# Shaping a nanobody interface against a bacterial effector binding domain

The target is the effector binding domain of a Microbacteriaceae transcription activator: MRQISYRRVEPVTVYAARIDAPGPGPDNVGPAIATVMPAFNEALIDAGRPLLEPGIFWYEPHDDSPELTVHVSFRAEDPPVPGDGYEVVTLPAVDTMAVLVHAGDMTGIGDSWGRLMEGVAADGYRIVGPCREVYLEAGDPEPGPDWVTELQAPVERG

The starting binder is a nanobody, numbered sequentially along its chain: QVQLQESGGGLVQAGGSLRLSCAASGTIFNIDKMGWYRQAPGKEREFVAAINGYGLPKYADSVKGRFTISRDNAKNTVYLQMNSLKPEDTAVYYCAVKEVDTTTGKRYDYWGQGTQVTVSS

Predicted complex (target, then binder):
Amino acid sequence: MRQISYRRVEPVTVYAARIDAPGPGPDNVGPAIATVMPAFNEALIDAGRPLLEPGIFWYEPHDDSPELTVHVSFRAEDPPVPGDGYEVVTLPAVDTMAVLVHAGDMTGIGDSWGRLMEGVAADGYRIVGPCREVYLEAGDPEPGPDWVTELQAPVERG
Amino acid sequence: QVQLQESGGGLVQAGGSLRLSCAASGTIFNIDKMGWYRQAPGKEREFVAAINGYGLPKYADSVKGRFTISRDNAKNTVYLQMNSLKPEDTAVYYCAVKEVDTTTGKRYDYWGQGTQVTVSS
Repeated sequence: MRQISYRRVEPVTVYAARIDAPGPGPDNVGPAIATVMPAFNEALIDAGRPLLEPGIFWYEPHDDSPELTVHVSFRAEDPPVPGDGYEVVTLPAVDTMAVLVHAGDMTGIGDSWGRLMEGVAADGYRIVGPCREVYLEAGDPEPGPDWVTELQAPVERG
Repeated sequence: QVQLQESGGGLVQAGGSLRLSCAASGTIFNIDKMGWYRQAPGKEREFVAAINGYGLPKYADSVKGRFTISRDNAKNTVYLQMNSLKPEDTAVYYCAVKEVDTTTGKRYDYWGQGTQVTVSS
């Protein structure tokens, strides 16, 4: 059973890009990310921006459709440097972030989100803002580093 | 079950560019990560770059800003564009692939044979 933790999250400034996906889940979100990431990565490299960890994706549902806006990002330098092909965004502090760690590949990430949502509700919380995926490196060198992904949902009691 | 075919290595002058390619073929389930490592004579193999299924890249500090990793999921191919090459980039470059059988959850690691990159001063 995966454990949900709750903590304050401080604000973070990122370089970001966005794309709309037709709905939630890896079959919709994966192709959207695969579309936006190459141009975004190239724009940062061409501007001379380092790709600073962590990568952070966040998701904004649309009020009147199953669509959502998928944001992809890397942590920005301090101070951030504006440029073409990306935007500078400061993600707000969150007083209570529900956190569940997803280790390994992305094939199980939907199930992990389901467990986070179920556990948050069972703990008497409601989700009150855009959820985030924070891509941490686990340090497995072969073949290349494995990502450890923090699934984050801003919550309030009740 | 997965075979990796590397290409694009060679000899180049300092400041030059090379593009490495690595194509995966055979019985393929789901390729999760693709990446590049390198090993210079007498040194341990070191991480160069990796890219996951979403296209999220990660680079070693020594190559950031000079190397660009990309993948073509339709061709199961990973690329490494190496610009502003330095003599210290001289190494054998190895392609690496992590695959996941989504039915069983089993993970499989595959390595290429390596391709030599030599950067002359």

The target site offers hydrophobic helix residues (Ile33, Met37, Met106), aromatic strand residues (Phe57, Phe74, Tyr135) and a proline-rich loop leading to Trp147. Its charged residues include the acids Asp105, Glu133 and Glu137.

All structures and outcomes here are computed, so each verdict reflects a predicted interface rather than a measured affinity. Each candidate is built on and compared with the template, the best design so far.

## CDR1 and the CDR2 loop

The candidate p.Asp32Arg/p.Tyr59Met is predicted to be deleterious. In the template, binder Asp32 lies against target Asp105, and binder Tyr59 against target Leu51. Arginine beside an acid looks attractive, but the candidate cannot be placed reliably, leaving the cause unclear.

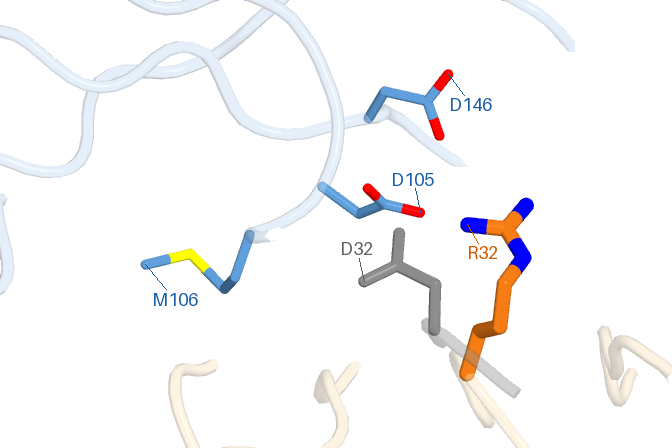
The p.Asp32Arg change near target Asp105 and Met106, with the old side chain gray, the new one orange and target residues blue. Throughout, dashed lines are the polar contacts of just the one model drawn; the text goes by what most predictions agree on, which may be fewer bonds.

Combining p.Asp32Arg/p.Lys33Tyr/p.Gly55Asn/p.Pro57Thr is predicted to be harmful. The template's Lys33 hydrogen-bonds to the backbone of target Pro145, while its Gly55 and Pro57 meet target Asn41. Disturbing these contacts may matter, though no dependable pose shows it.

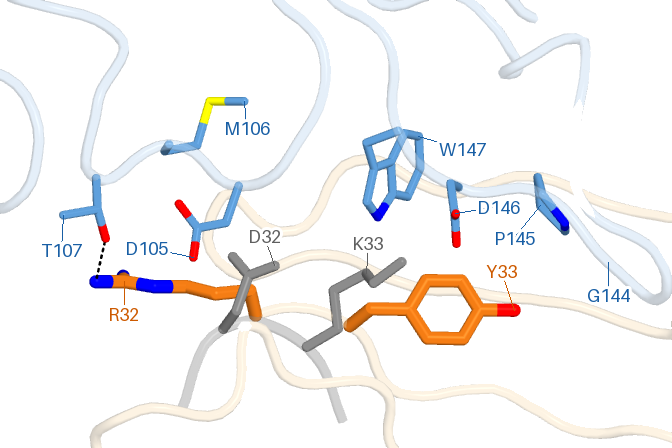
The changes p.Lys33Tyr and p.Asp32Arg beside target Asp105, Pro145 and Trp147.

Next, p.Tyr54Phe/p.Gly55Asp/p.Pro57Gly/p.Ala96Ile is inferior by the score. It removes a hydroxyl from the ring touching target Ile33 and Met106, and adds bulk beside target Pro143. The new geometry is uncertain, but moving a glycine and losing a proline could reshape CDR2.

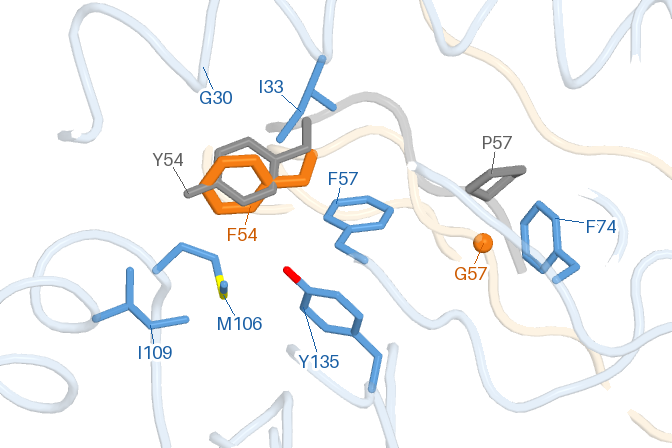
The changes p.Tyr54Phe and p.Pro57Gly with target Ile33, Phe74 and Met106.

The pair p.Tyr54Arg/p.Gly55Ser is predicted to be strongly beneficial and becomes the template. Binder Arg54 keeps tyrosine's contacts with target Ile33 and Met106, reaches target Phe57 and Tyr135, and forms a salt bridge with target Glu133. Arginine plausibly fits because its long stem can cross hydrophobic surface while its tip reaches an acid. Binder Ser55 trades glycine's backbone hydrogen bond to target Asn41 for contact with target Met37, so either change may contribute.

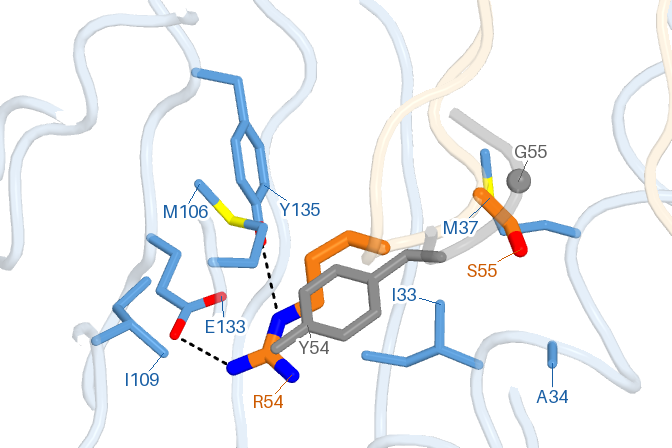
The changes p.Tyr54Arg and p.Gly55Ser among target Ile33, Met37, Glu133 and Tyr135.

## Around the target's aromatic residues

With p.Asn30His/p.Asn52Leu, the effect is predicted to be strongly deleterious. Binder Asn30 only grazes target Thr107, whereas binder Asn52 rests on target Trp147. Leucine often suits aromatic neighbors, and without a credible pose the contacts do not explain the decline.

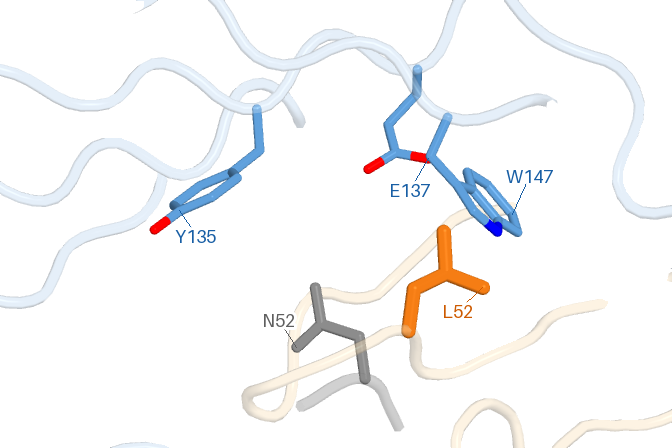
The p.Asn52Leu change beside target Tyr135, Glu137 and Trp147.

The candidate p.Ser55Met/p.Leu56Ile/p.Arg107Lys/p.Asp109Trp is predicted to be helpful, and all four changes carry forward. Where serine touched only target Met37, binder Met55 also covers target Ile33, Ala34 and Pro38, a likely match between a flexible nonpolar chain and a greasy helix face. Binder Ile56 keeps leucine's aromatic partners, Lys107 preserves the salt bridge to target Asp105, and Trp109 replaces an acid with a ring against target Pro143. Binder Lys98 also gains a salt bridge to target Asp105. The credit belongs to the set.

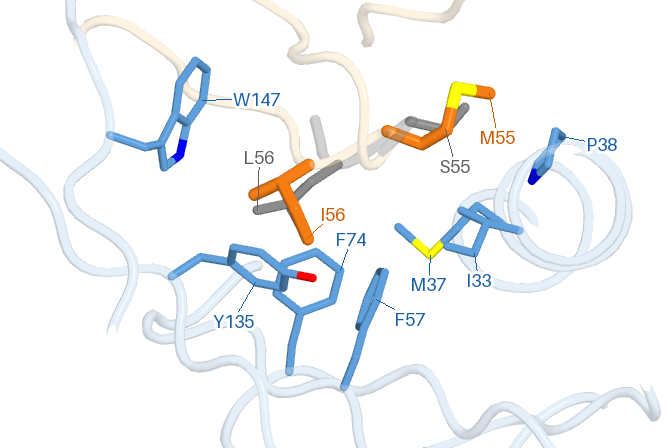
The changes p.Leu56Ile and p.Ser55Met against target Met37, Pro38, Phe57 and Phe74.

By the score, p.Pro57Leu/p.Lys58Arg/p.Thr102Ser is far inferior. The template's Pro57 touches target Phe74, and its Lys58 lies along target Pro145 and Trp147 while pairing with target Glu137. Keeping the positive charge is not enough here to yield a trustworthy pose.

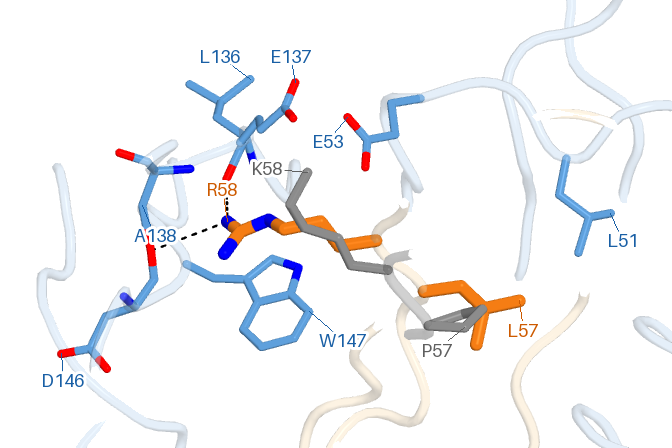
The changes p.Lys58Arg and p.Pro57Leu near target Leu51, Glu137 and Trp147.

The set p.Asn52Asp/p.Pro57Arg/p.Lys58Gly/p.Val100Thr is predicted to be very harmful. Glycine cannot supply lysine's salt bridge or packing, and aspartate puts a charge where asparagine met target Met106 and Trp147. Both are possible costs, although the new arrangement is unresolved.

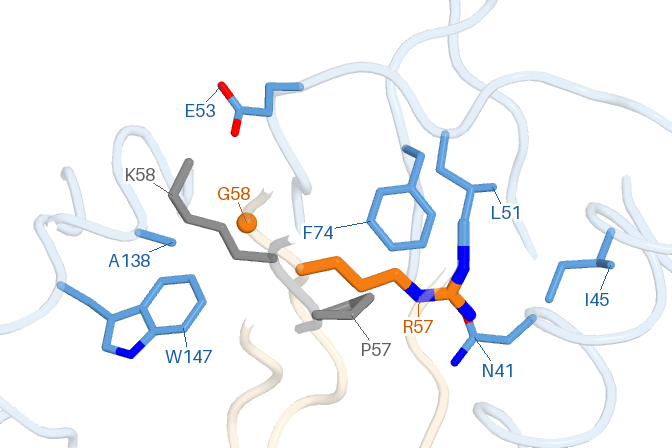
The changes p.Pro57Arg and p.Lys58Gly with target Glu53, Phe74 and Trp147.

The pair p.Arg54Lys/p.Lys58Phe is predicted to be strongly deleterious. No reliable complex emerges, but both positions formed salt bridges in the template. Lysine may reach target Glu133 less well than arginine, and phenylalanine offers no charge to target Glu137.

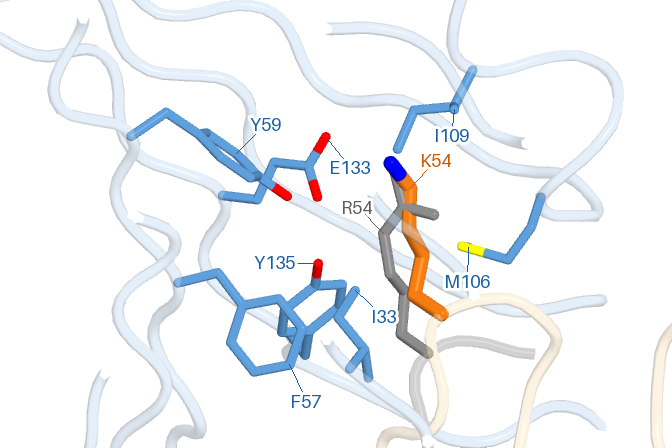
The p.Arg54Lys change among target Phe57, Glu133 and Tyr135.

Introducing p.Asn30Gly/p.Ala50Tyr/p.Gly53Ala/p.Ile56Gly makes a candidate that is far inferior by the score. It removes the side chain hydrogen-bonded to target Thr107 and the isoleucine nestled among target Phe57, Phe74, Tyr135 and Trp147. Vacating that cluster is probably costly, though the candidate's placement is uncertain.

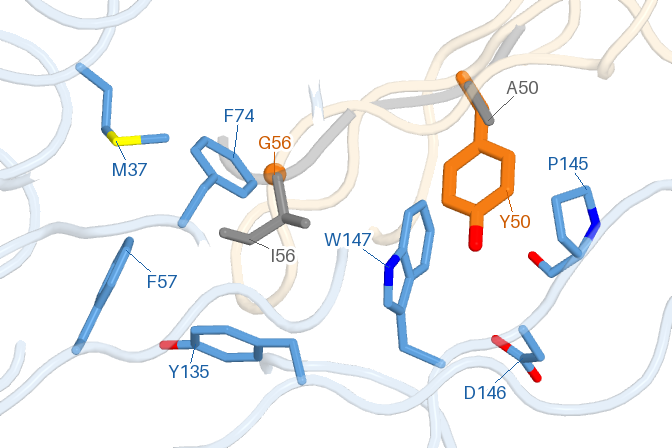
The changes p.Ile56Gly and p.Ala50Tyr, laid onto the template's pose, near target Phe57, Phe74 and Trp147.

The combination p.Asn30Tyr/p.Ile56Asp/p.Lys58Ser is predicted to be very harmful. It has no convincing pose. Keeping the old one would presumably bury a carboxylate among aromatic rings while giving up the salt bridge to target Glu137.

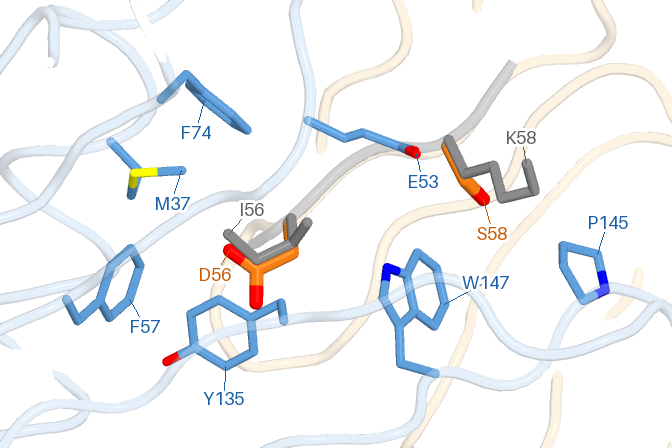
The changes p.Lys58Ser and p.Ile56Asp, laid onto the template's pose, beside target Phe57, Tyr135 and Trp147.

## Beside target Asp105, Met106 and Thr107

The candidate p.Asn30Ser/p.Lys33Thr/p.Thr102Asn is predicted to be beneficial and becomes the template. Binder Thr33 hydrogen-bonds to target Trp147, replacing lysine's bond to the backbone of target Pro145 and its salt bridge with target Asp146. Binder Ser30 only brushes target Thr107, and binder Asn102 makes no lasting contact. On the proline-rich loop, binder Trp109 gains contact while binder Tyr37 loses some. These mixed exchanges do not clearly explain the gain.

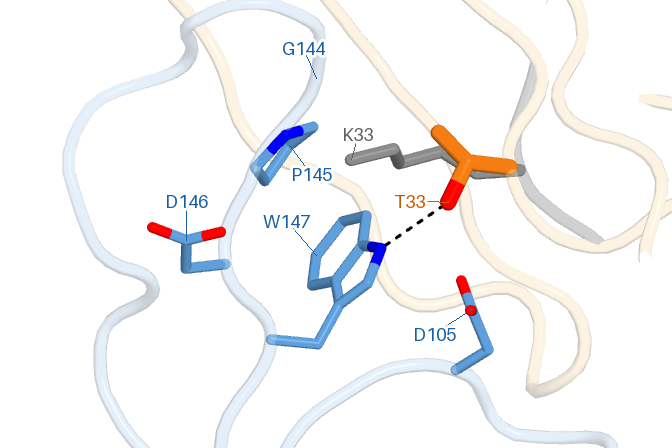
The p.Lys33Thr change beside target Pro145, Asp146 and Trp147.

Together, p.Gly53Leu/p.Lys107Glu are predicted to be neutral, so the template stays. Leucine settles against target Met106, which glycine hardly reached, while glutamate replaces the salt bridge to target Asp105 with a like charge. Added packing may offset repulsion, or neither may matter much.

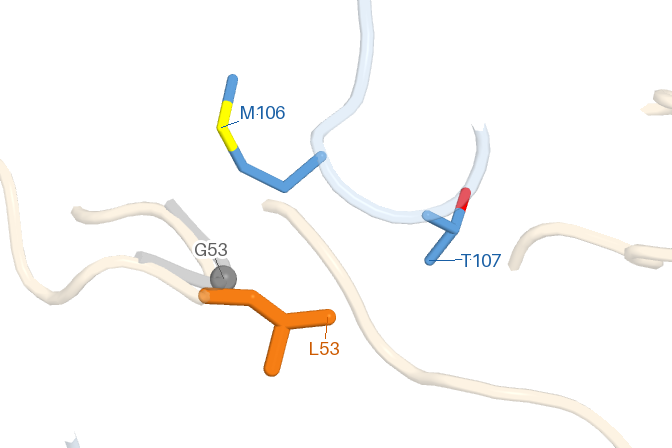
The p.Gly53Leu change next to target Met106 and Thr107.

The trio p.Asp32His/p.Gly53Lys/p.Ile56Met is far inferior by the score. Binder His32 hydrogen-bonds to target Thr107 instead of the backbone of target Met106, binder Lys53 adds little contact, and binder Met56 retains the aromatic neighbors. Elsewhere, binder Thr33 loses its bond to target Trp147, and binder Asn52 parts from target Met106. New polar contacts also appear, so a disturbed fit is only a tentative explanation.

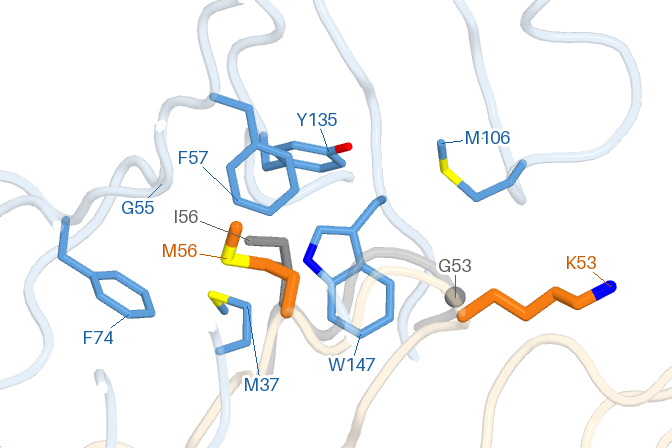
The changes p.Ile56Met and p.Gly53Lys with target Phe57, Phe74 and Met106.

## Along the proline-rich loop and neighboring strands

The set p.Ser30Gly/p.Ala50Tyr/p.Tyr59Ser is predicted to be strongly deleterious. Binder Tyr50 keeps alanine's contacts with target Pro145 and Trp147 and adds a hydrogen bond to target Glu137. However, binder Ser59 lets go of target Leu51, and the framework's Tyr37 and Phe47 lose contacts with the target loop. The larger ring may push that loop away.

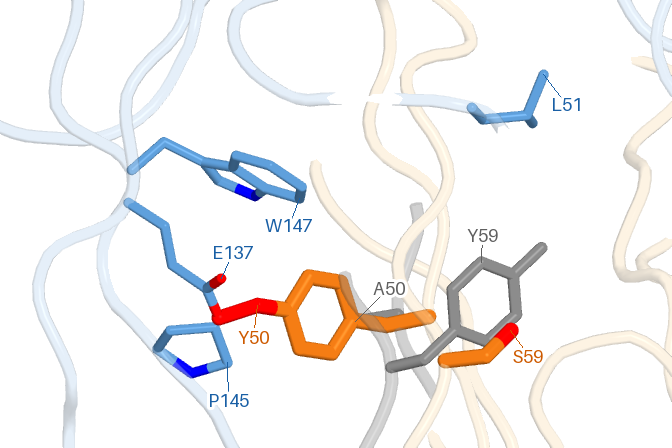
The changes p.Ala50Tyr and p.Tyr59Ser near target Leu51, Glu137 and Pro145.

For p.Asp32Thr/p.Thr33Pro/p.Ile56Glu, the effect is predicted to be very harmful. Proline lacks threonine's hydroxyl for bonding to target Trp147, and glutamate brings charge to the position facing the aromatic cluster. With no dependable pose, both explanations remain inferences.

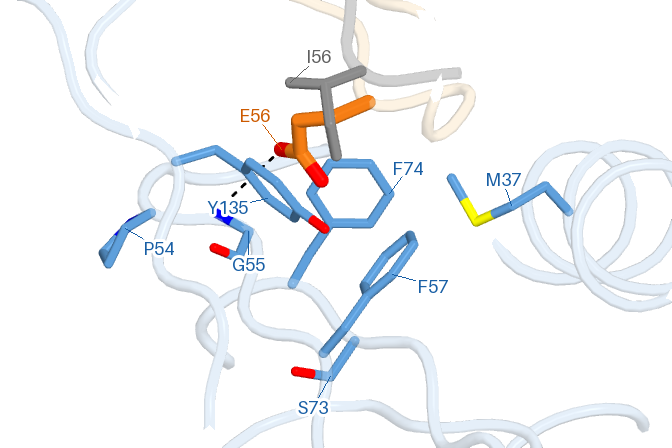
The p.Ile56Glu change among target Phe57, Phe74 and Tyr135.

## What the target wants

The best design carries p.Asn30Ser/p.Lys33Thr/p.Tyr54Arg/p.Gly55Met/p.Leu56Ile/p.Thr102Asn/p.Arg107Lys/p.Asp109Trp. It is far superior to the start by the score, and its interface is modelled with confidence.

Its sequence is: QVQLQESGGGLVQAGGSLRLSCAASGTIFSIDTMGWYRQAPGKEREFVAAINGRMIPKYADSVKGRFTISRDNAKNTVYLQMNSLKPEDTAVYYCAVKEVDNTTGKKYWYWGQGTQVTVSS

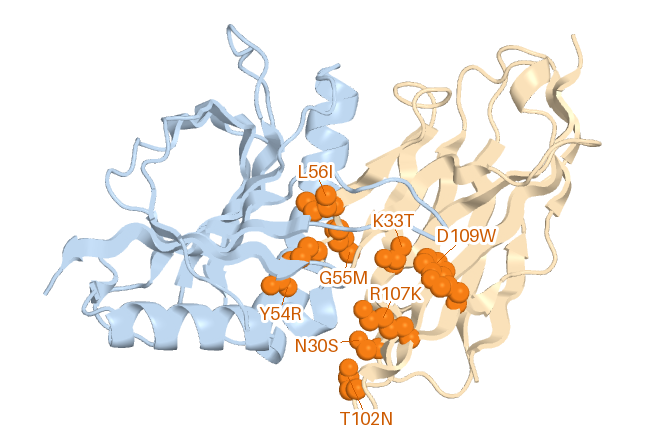
The final complex, with the target pale blue, the binder pale orange and side chains that differ from the start as orange spheres.

The predictions favor an interface centered on CDR2, although no change was tested alone. They favor arginine at binder position 54 to reach target Glu133, a long nonpolar chain at 55 for the helix, and a branched hydrophobe at 56 for the aromatic cluster. Every candidate replacing binder Asn52, Pro57, Lys58 or Tyr59 scores worse. The same holds for binder Asp32, despite its acidic neighbor.

Around that center, the favored design has a small hydrogen-bonding residue at binder position 33, alanine at 50, and aromatics at 37, 47 and 109 along the proline-rich loop. Binder lysines 98 and 107 pair with target Asp105, though the charge at 107 appears negotiable.

The predictions argue against acids or glycine at binder position 56, a bulky ring at 50, and trading established packing for an extra hydrogen bond.